Target, glia maturation factor gamma from Caligidae: MANEICTIDDELKSTLRSFRFGKSKSSSAIILKIDQKAQKVVVDEILEGITTEELLEEIPDHQPRFALYSFEMVHAADNRVSYPMCLIYFTPSGCQTELAFMYAGTKLSLVKEAQLTKVFEIRDLEEFTHEWLIEKLQK

Starting minibinder: SEEKKRLLRKMFQLMFDIDESINIDELSLDEQVKIYSEKAGVSEDEVREYLKQFFDKNGNFDYDKVFKKFGKFYEDFVEMDRSGQAEEYARNR

This is the structural model for those sequences.
Amino acid sequence: MANEICTIDDELKSTLRSFRFGKSKSSSAIILKIDQKAQKVVVDEILEGITTEELLEEIPDHQPRFALYSFEMVHAADNRVSYPMCLIYFTPSGCQTELAFMYAGTKLSLVKEAQLTKVFEIRDLEEFTHEWLIEKLQK
Amino acid sequence: SEEKKRLLRKMFQLMFDIDESINIDELSLDEQVKIYSEKAGVSEDEVREYLKQFFDKNGNFDYDKVFKKFGKFYEDFVEMDRSGQAEEYARNR
């Protein structure tokens, strides 16, 4: 078989599992990036107690990112709070072509490792809002 | 083999969210470039330059070059396809 284009090493896999199965809930995120030179997925930042807007502030305008986001959702009908988890693939315009293809090629591997079914792709960063997420997560 | 080519084509369709009814092997280079440019958010000229690495000296698309570049992604896709996760992912987009 051909060599991996980007690796997800055992340390990262363990981090993703811990985040997914953590007992304490808060609005938190793991931002992941591809280290193009090393050809691997690495943690860019781990954020706790953040809003959707604060998460967006950490996303660069001209580079892709993945974010595993535990979204604090207050349900309007009964004020119940839940923490639905989603994977967001940020793909702003103007990225280098090789990097864009590396992220696209890594996306399904990361979805598999995170074992999530709520995956969103965001090209226009202005679309990523608290209200947008509520709408997407209310099925 | 023809099975590997079929799976690789399906992989690219999911990678770039290309409609399953489209056979990318039947698209012109210009048509492919437009799709990848839109999906990846990069210019058509940049896509054309990037895709040159996947063509042989005769101008034919070389699946072995694609496989060498994306082999790990292909392996992960095959696993997801066997488990039904690839279809579930595509439905939920």

Every structure and binding outcome described here is a computed prediction; nothing has been measured.

## Candidate 1: Leu14Arg and Tyr50His

The starting design serves as the current lead. Its Leu14, in helix 1, grazes target Lys107 and Leu108. Its Tyr50, in helix 3, lies against target Thr97, Glu98 and Phe101 and hydrogen-bonds to Glu98.

Judged against the current lead, Leu14Arg with Tyr50His confers diminished predicted binding, and no reliable binding mode emerges. Histidine may be too short and polar to replace tyrosine, although the new charge at position 14 could also be responsible.

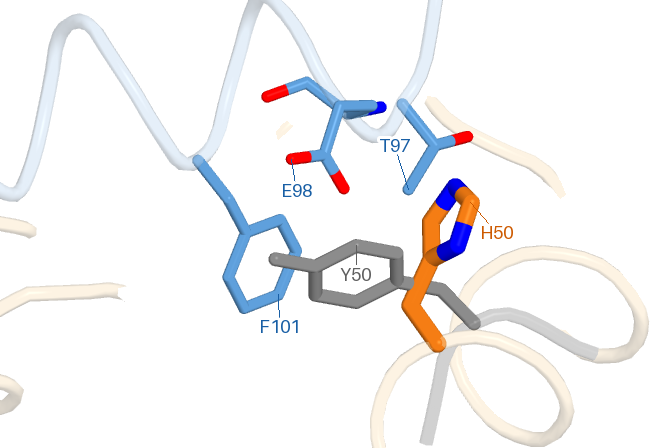
Tyr50His overlaid on the earlier pose, with the old side chain gray, the new one orange, and target Thr97, Glu98 and Phe101 blue. Throughout, dashed lines are the polar contacts of just the one model drawn; a bond that most other predictions lack is treated as absent in the text.

## Candidate 2: Glu46Leu and Phe70Leu

Leucine replaces both Glu46, which brushes target Thr97 from helix 3, and Phe70, which rests against target Ile5 and Phe101 from helix 4.

The pair appears detrimental to predicted binding, leaving the binder's placement uncertain. Leucine is hydrophobic but lacks phenylalanine's broad, flat face, which may matter beside target Phe101.

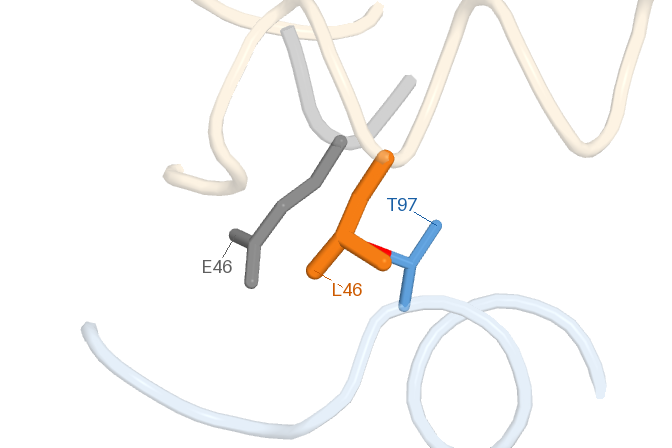
Glu46Leu overlaid on the earlier pose, beside target Thr97.

## Candidate 3: Tyr50Asp and Glu79Ser

Aspartate replaces the tyrosine covering target Thr97, Glu98 and Phe101, while serine replaces Glu79, a helix 4 residue that just reaches target Lys112.

In the prediction, these mutations likely make the binder looser than the current lead, and it finds no dependable position. A plausible cause is that Asp50 removes a ring while bringing negative charge near target Glu98.

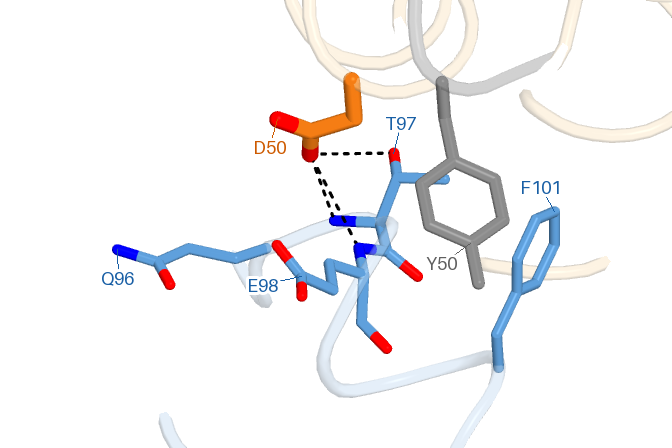
Tyr50Asp with target Gln96, Thr97, Glu98 and Phe101.

## Candidate 4: Leu14Val and Met80Glu

Both mutated residues lie near target Leu108: Leu14 skims it, and Met80 leans on it from helix 4.

As modelled, the variant looks like neither a better nor a worse binder than the current lead, and it is not kept. The binder shifts, so that Val14 meets target Asn3 and Glu80 contacts target Met1 and hydrogen-bonds to Asn3. New contacts at the target's amino terminus may offset the lost methionine packing.

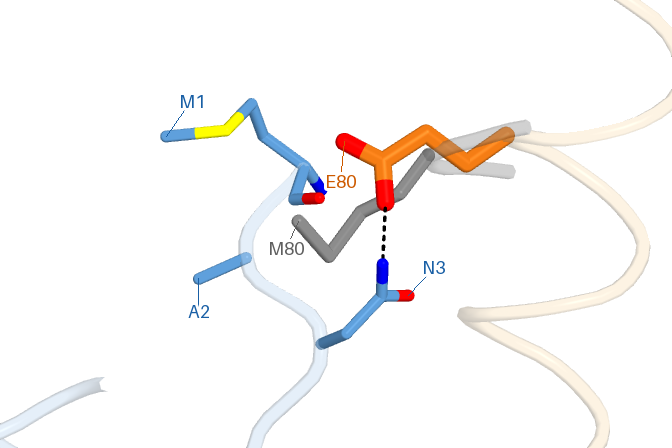
Met80Glu near target Met1, Ala2 and Asn3, with the old binder overlaid on the new pose.

## Candidate 5: Phe70Arg and Lys72His

These mutations fall in helix 4, where Phe70 contacts target Ile5 and Phe101, and Lys72 lies along target Glu4.

The binder bearing them is predicted to underperform the current lead and cannot be placed with confidence. Burying a charged arginine among nonpolar side chains is probably costly, and losing a lysine beside a target glutamate may add to the penalty.

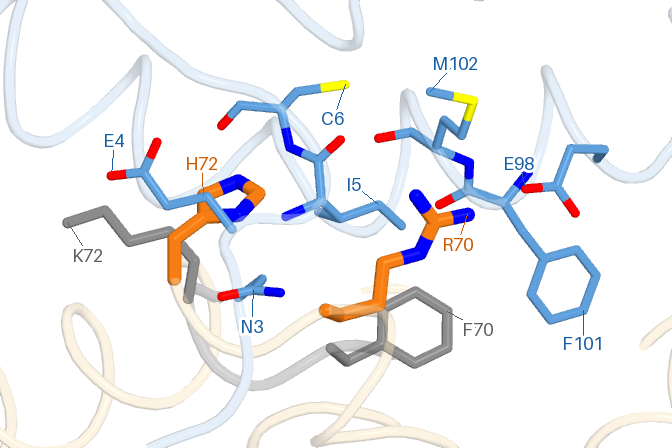
Phe70Arg and Lys72His overlaid on the earlier pose, near target Glu4, Ile5, Glu98 and Phe101.

## Candidate 6: Glu38Trp and Tyr50Ile

Glu38, in helix 2, hydrogen-bonds through its backbone to target Arg123. Tyr50 combines packing against target Phe101 with a hydrogen bond to target Glu98.

Mutating them to tryptophan and isoleucine probably impairs binding, according to the prediction, which offers no trustworthy arrangement. Isoleucine supplies neither ring nor hydroxyl, so hydrophobicity alone may not suffice at position 50, though the bulky tryptophan confounds that reading.

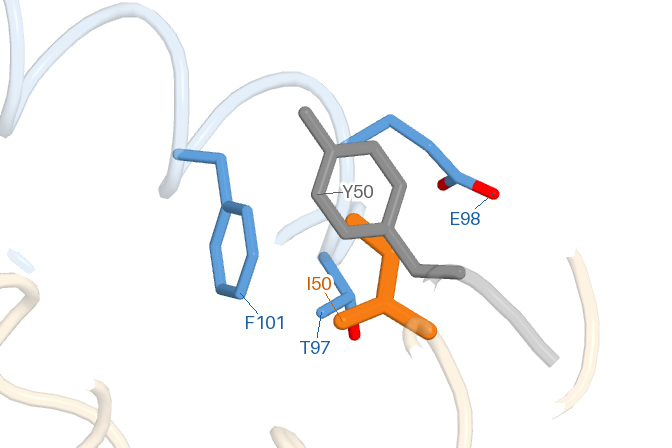
Tyr50Ile with target Thr97, Glu98 and Phe101.

## Candidate 7: Phe16His and Phe77Tyr

Here two rings become more polar. Phe16, in helix 1, sits against target Phe101 and Ala104, and Phe77, in helix 4, lightly contacts target Leu108.

Judged against the current lead, the pair confers diminished computed binding, with no well-defined complex. Either new ring may have to shed water from a polar group without gaining a hydrogen-bond partner.

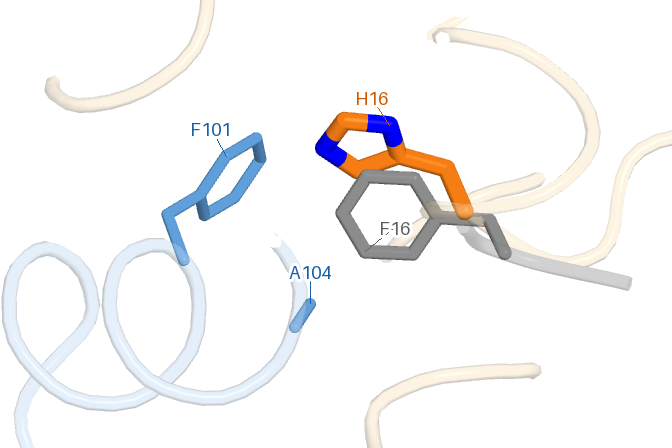
Phe16His overlaid on the earlier pose, beside target Phe101 and Ala104.

## Candidate 8: Leu51Ala and Glu79Asp

Both side chains are shortened. Leu51, in helix 3, has no consistent target contact, and Glu79 only grazes target Lys112.

The pair appears highly beneficial to predicted binding, and this candidate becomes the current lead. Asp79 lies against target Lys112 and forms a salt bridge with it, while Ala51 has no regular partner. Elsewhere, binder Phe12 gains contact with target Phe101, and binder Leu14 and Met15 with target Leu108. The shorter acid may position its charge better, but the two mutations' contributions cannot be separated.

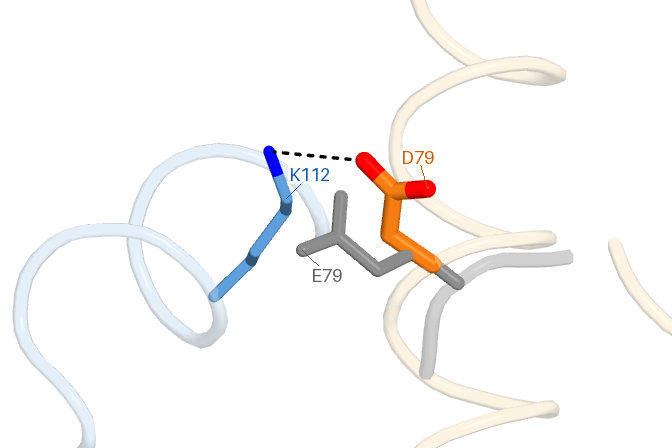
Glu79Asp with target Lys112.

## Candidate 9: Leu14Ala and Glu46Asp

Leu14 now rests on target Leu108, while Glu46 still only brushes target Thr97.

Shortening both likely makes the modelled binder much looser than the current lead. Asp46 keeps its marginal contact, but Ala14 disengages. Binder Phe12, Met15 and Phe70 also lose interactions, suggesting that the leucine helps seat the surrounding interface.

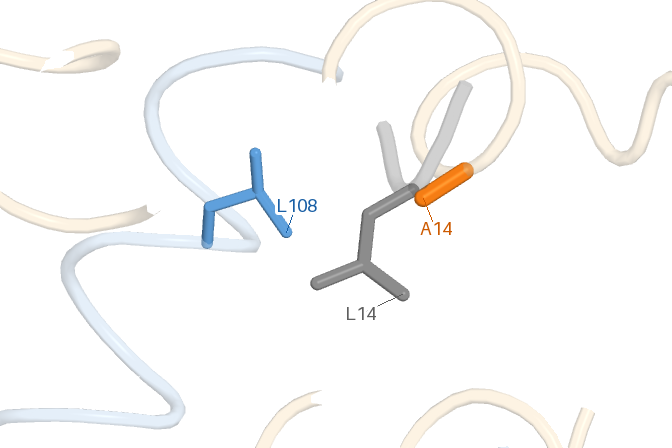
Leu14Ala with target Leu108.

## Candidate 10: Phe73His and Gln85Asp

Phe73, in helix 4, nestles among target Cys6, Met102, Gly105 and Thr106. Gln85, in helix 5, hydrogen-bonds to the backbone of target Val111.

In the prediction, the variant looks like a far worse binder than the current lead. The binder shifts, His73 moves to target Glu4 and Ile5, and Asp85 has no lasting contact. Histidine probably suits the largely nonpolar site poorly, and aspartate cannot donate a hydrogen bond to a backbone carbonyl.

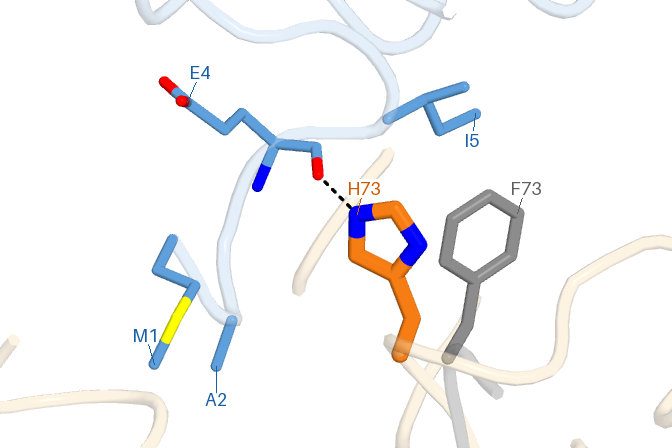
Phe73His near target Met1, Ala2, Glu4 and Ile5, with the old binder overlaid on the new pose.

## Candidate 11: Phe70Leu and Asn92Leu

In the current lead, Phe70 contacts target Phe101 and Met102, and Asn92, in helix 5, skims target Thr117.

The binder bearing both leucines is predicted to underperform the current lead by a wide margin. Neither leucine holds a target contact, and binder Leu14, Phe73 and Asp76 lose some packing. Phe70Leu has now fared badly with different partners, which points toward a need for the ring.

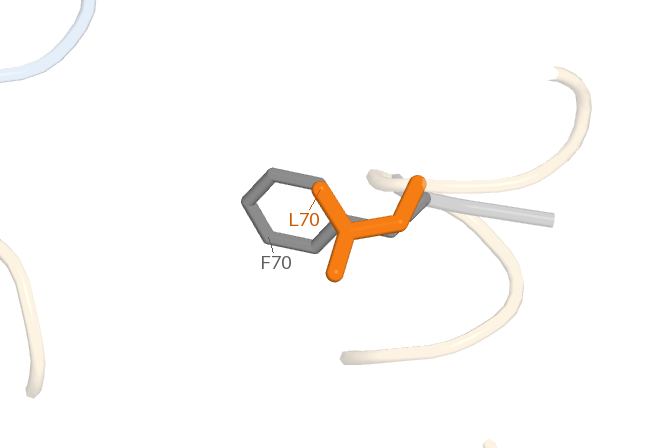
Phe70Leu, with the old binder overlaid on the new pose and no target residue near enough to draw.

## Candidate 12: Phe16Leu and Tyr50Arg

This candidate removes two rings that contact target Phe101. Phe16 also meets target Ala104, and Tyr50 target Thr97 and Glu98.

The pair probably impairs binding severely, as computed, and no credible docking arrangement remains. Although arginine could in principle pair with target Glu98, that seems insufficient to repay the lost aromatic packing.

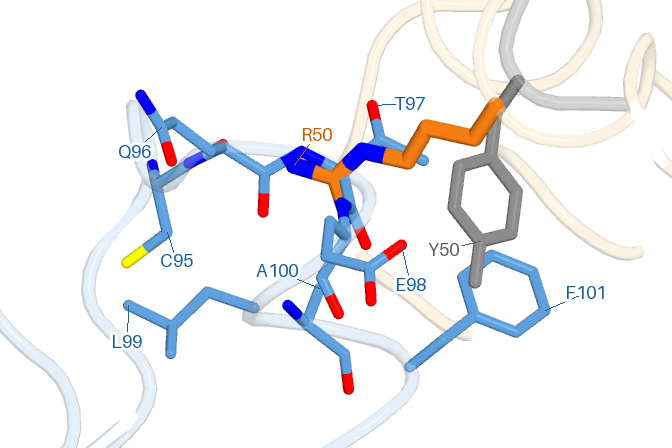
Tyr50Arg overlaid on the earlier pose, beside target residues Cys95 through Phe101.

## Candidate 13: Met11Gln and Gln85Glu

Met11, in helix 1, lightly contacts target Leu108, while Gln85 bonds to the backbone of target Val111.

Judged against the current lead, the mutations confer diminished predicted binding. The binder adopts a different orientation, with Gln11 hydrogen-bonded to the backbone of target Ala2 and Glu85 disengaged. Glutamate matches glutamine in size but lacks its hydrogen-bond donor, which may explain the lost contact.

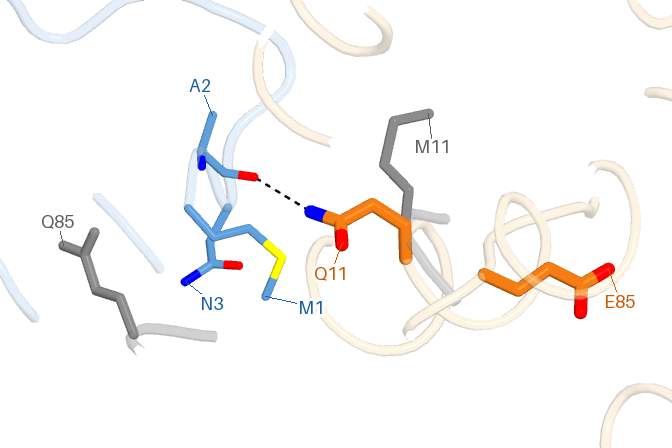
Met11Gln and Gln85Glu with target Met1, Ala2 and Asn3, the old binder overlaid on the new pose.

## Candidate 14: Phe16Met and Phe73Tyr

Phe16 spans target Phe101 and Ala104, and Phe73 fits against target Cys6, Met102, Gly105 and Thr106.

Changing them to methionine and tyrosine appears strongly detrimental to predicted binding. Met16 retains only target Phe101, and Tyr73 trades target Cys6 and Met102 for Leu108. Binder Phe12 and Tyr36 also lose contact with target Phe101. The fit seems sensitive to shape, even when substitutions are conservative.

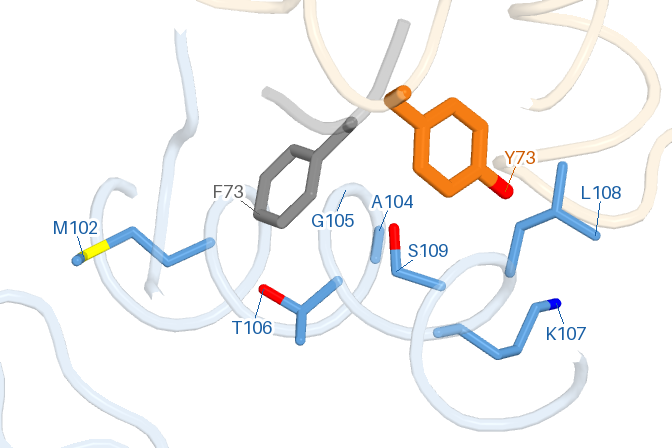
Phe73Tyr with target Met102, Gly105, Thr106, Leu108 and their neighbors.

## Candidate 15: Glu46Asp and Asp79Ser

Glu46 sits at the edge of target Thr97, and Asp79 makes the salt bridge to target Lys112.

These mutations likely make the binder far looser than the current lead in the prediction. Asp46 stays marginal, Ser79 has no stable contact, and binder Leu14 loses target Leu108. Removal of the salt bridge is the natural explanation, but Glu46Asp also features in candidate 9 and cannot be cleared.

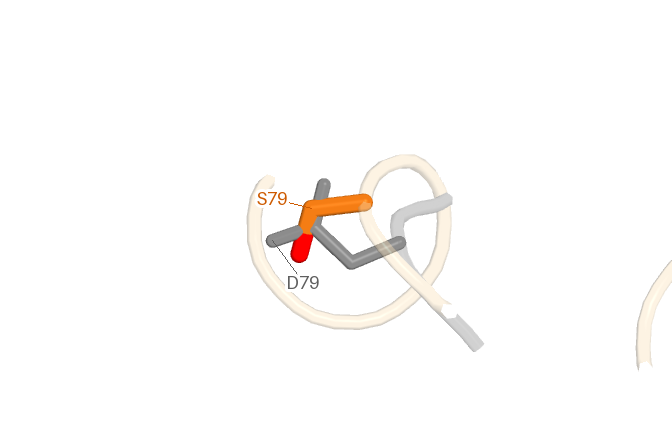
Asp79Ser, with the old binder overlaid on the new pose and no target residue near enough to draw.

## Candidate 16: Ser43Pro and Ala51Leu

Proline replaces Ser43 in the loop between helices 2 and 3, and position 51 returns to leucine. Neither old residue consistently contacts the target.

As modelled, the variant looks like a better binder than the current lead and replaces it. Leu51 now meets target Phe101. The backbones of binder Leu14, Ala40 and Glu46 gain hydrogen bonds to target Lys107, Arg123 and Thr97, respectively, while losses include the bond from Tyr50 to target Glu98. Pro43 has no regular target contact but may stiffen the loop and help position helix 3.

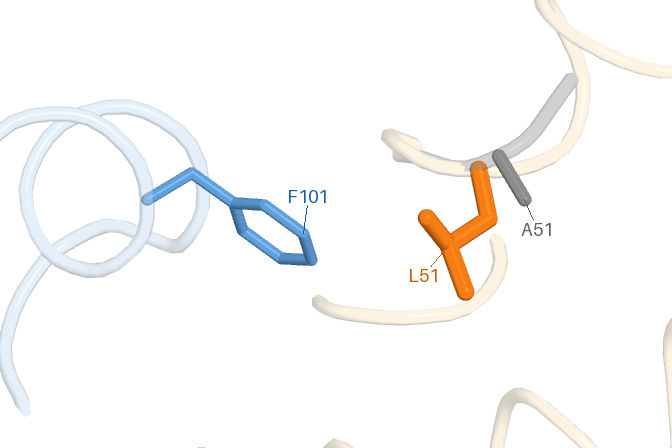
Ala51Leu with target Phe101.

## Candidate 17: Phe16Ile and Asn92Leu

Phe16 still covers target Phe101 and Ala104, and Asn92 just reaches target Thr117.

The binder bearing these mutations is expected to underperform the current lead. Ile16 keeps target Phe101 but loses Ala104, Leu92 disengages, and the backbone bonds from binder Ala40 and Glu46 disappear. A compact, branched side chain probably cannot cover the same surface as the ring.

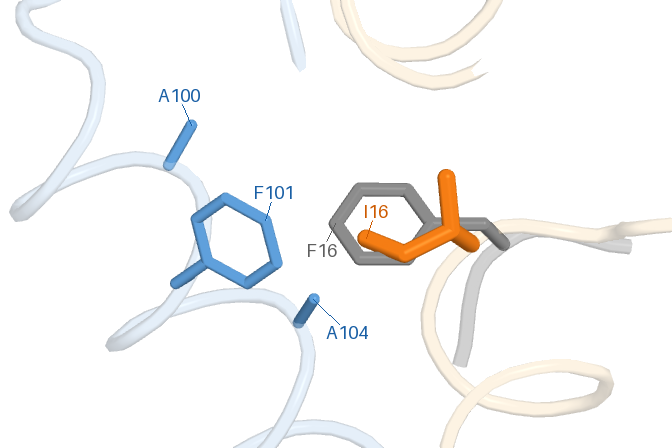
Phe16Ile with target Ala100, Phe101 and Ala104.

## Candidate 18: Phe12Tyr and Glu88Ser

Phe12, in helix 1, presses against target Phe101, while Glu88, in helix 5, grazes target Thr117.

The pair probably impairs binding, going by the prediction. Ser88 remains peripheral, Tyr12 makes only slight contact with target Phe101, and binder Met15 loses target Leu108. The added hydroxyl may disturb helix 1 packing by more than a new salt bridge, from binder Asp17 to target Lys107, can repay.

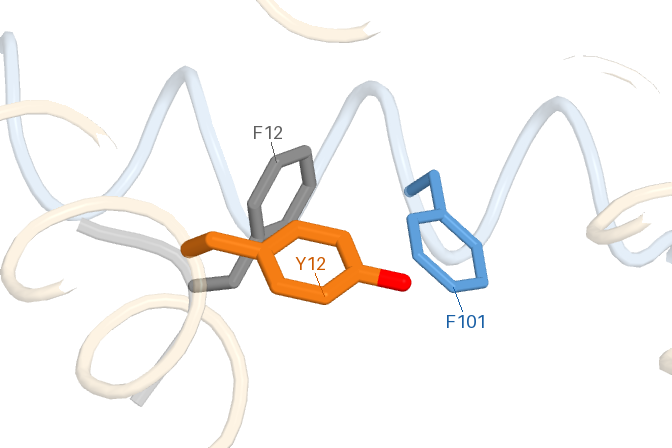
Phe12Tyr with target Phe101.

## Candidate 19: Ala40Leu and Gln85Leu

Ala40, in helix 2, bonds through its backbone to target Arg123. Gln85 lies against target Lys112 and hydrogen-bonds to the target backbone at Val111 and Lys112.

Judged against the current lead, the pair confers no appreciable change in predicted binding and is not kept. Leu40 contacts target Ala100 and Phe101, and Leu85 contacts target Val111, Gln115 and Thr117. Added nonpolar packing may roughly balance the lost hydrogen bonds.

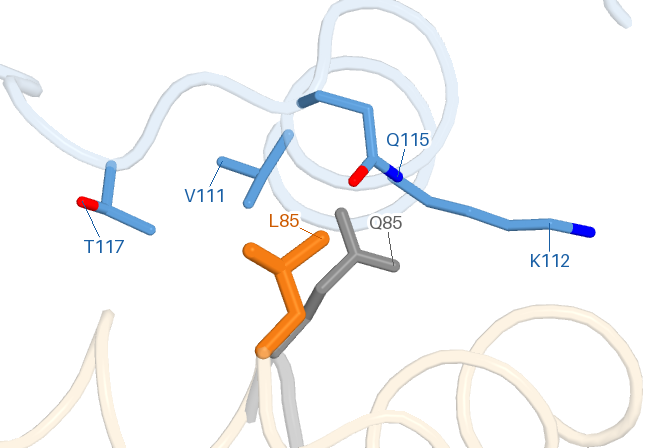
Gln85Leu with target Val111, Lys112, Gln115 and Thr117.

## The resulting design

Candidate 16 is the best overall, with a confidently modelled interface and far better predicted binding than the start. Because position 51 reverts to leucine, its only net mutations are Ser43Pro and Glu79Asp.

Final sequence: SEEKKRLLRKMFQLMFDIDESINIDELSLDEQVKIYSEKAGVPEDEVREYLKQFFDKNGNFDYDKVFKKFGKFYEDFVDMDRSGQAEEYARNR

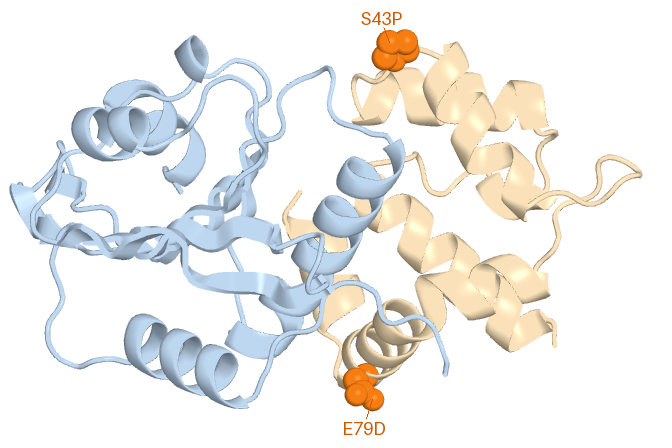
The final complex, with the target pale blue, the binder pale orange, and the Ser43Pro and Glu79Asp side chains as orange spheres.

The predictions favor a close-fitting hydrophobic surface along the target helix from Thr97 to Lys112. Binder Phe12, Phe16, Tyr36, Tyr50 and Phe70 surround target Phe101 with rings, assisted by Met15 and Leu51, while Phe73 covers target Gly105. Binder Leu14, Met15, Phe77, Met80 and Tyr89 supply nonpolar bulk around target Leu108.

At the edges, they favor a short acid at binder position 79, facing target Lys112, and proline at loop position 43. Binder Lys69 pairs with target Glu98, and position 85 suits glutamine, with leucine apparently tolerated.

Because mutations come in pairs, individual preferences remain inferences. Within that limit, the predictions argue against replacing the rings at binder positions 16, 50 and 70, making Phe12 or Phe73 more polar, placing alanine or arginine at 14, removing the charge at 79, or introducing an acid at 85.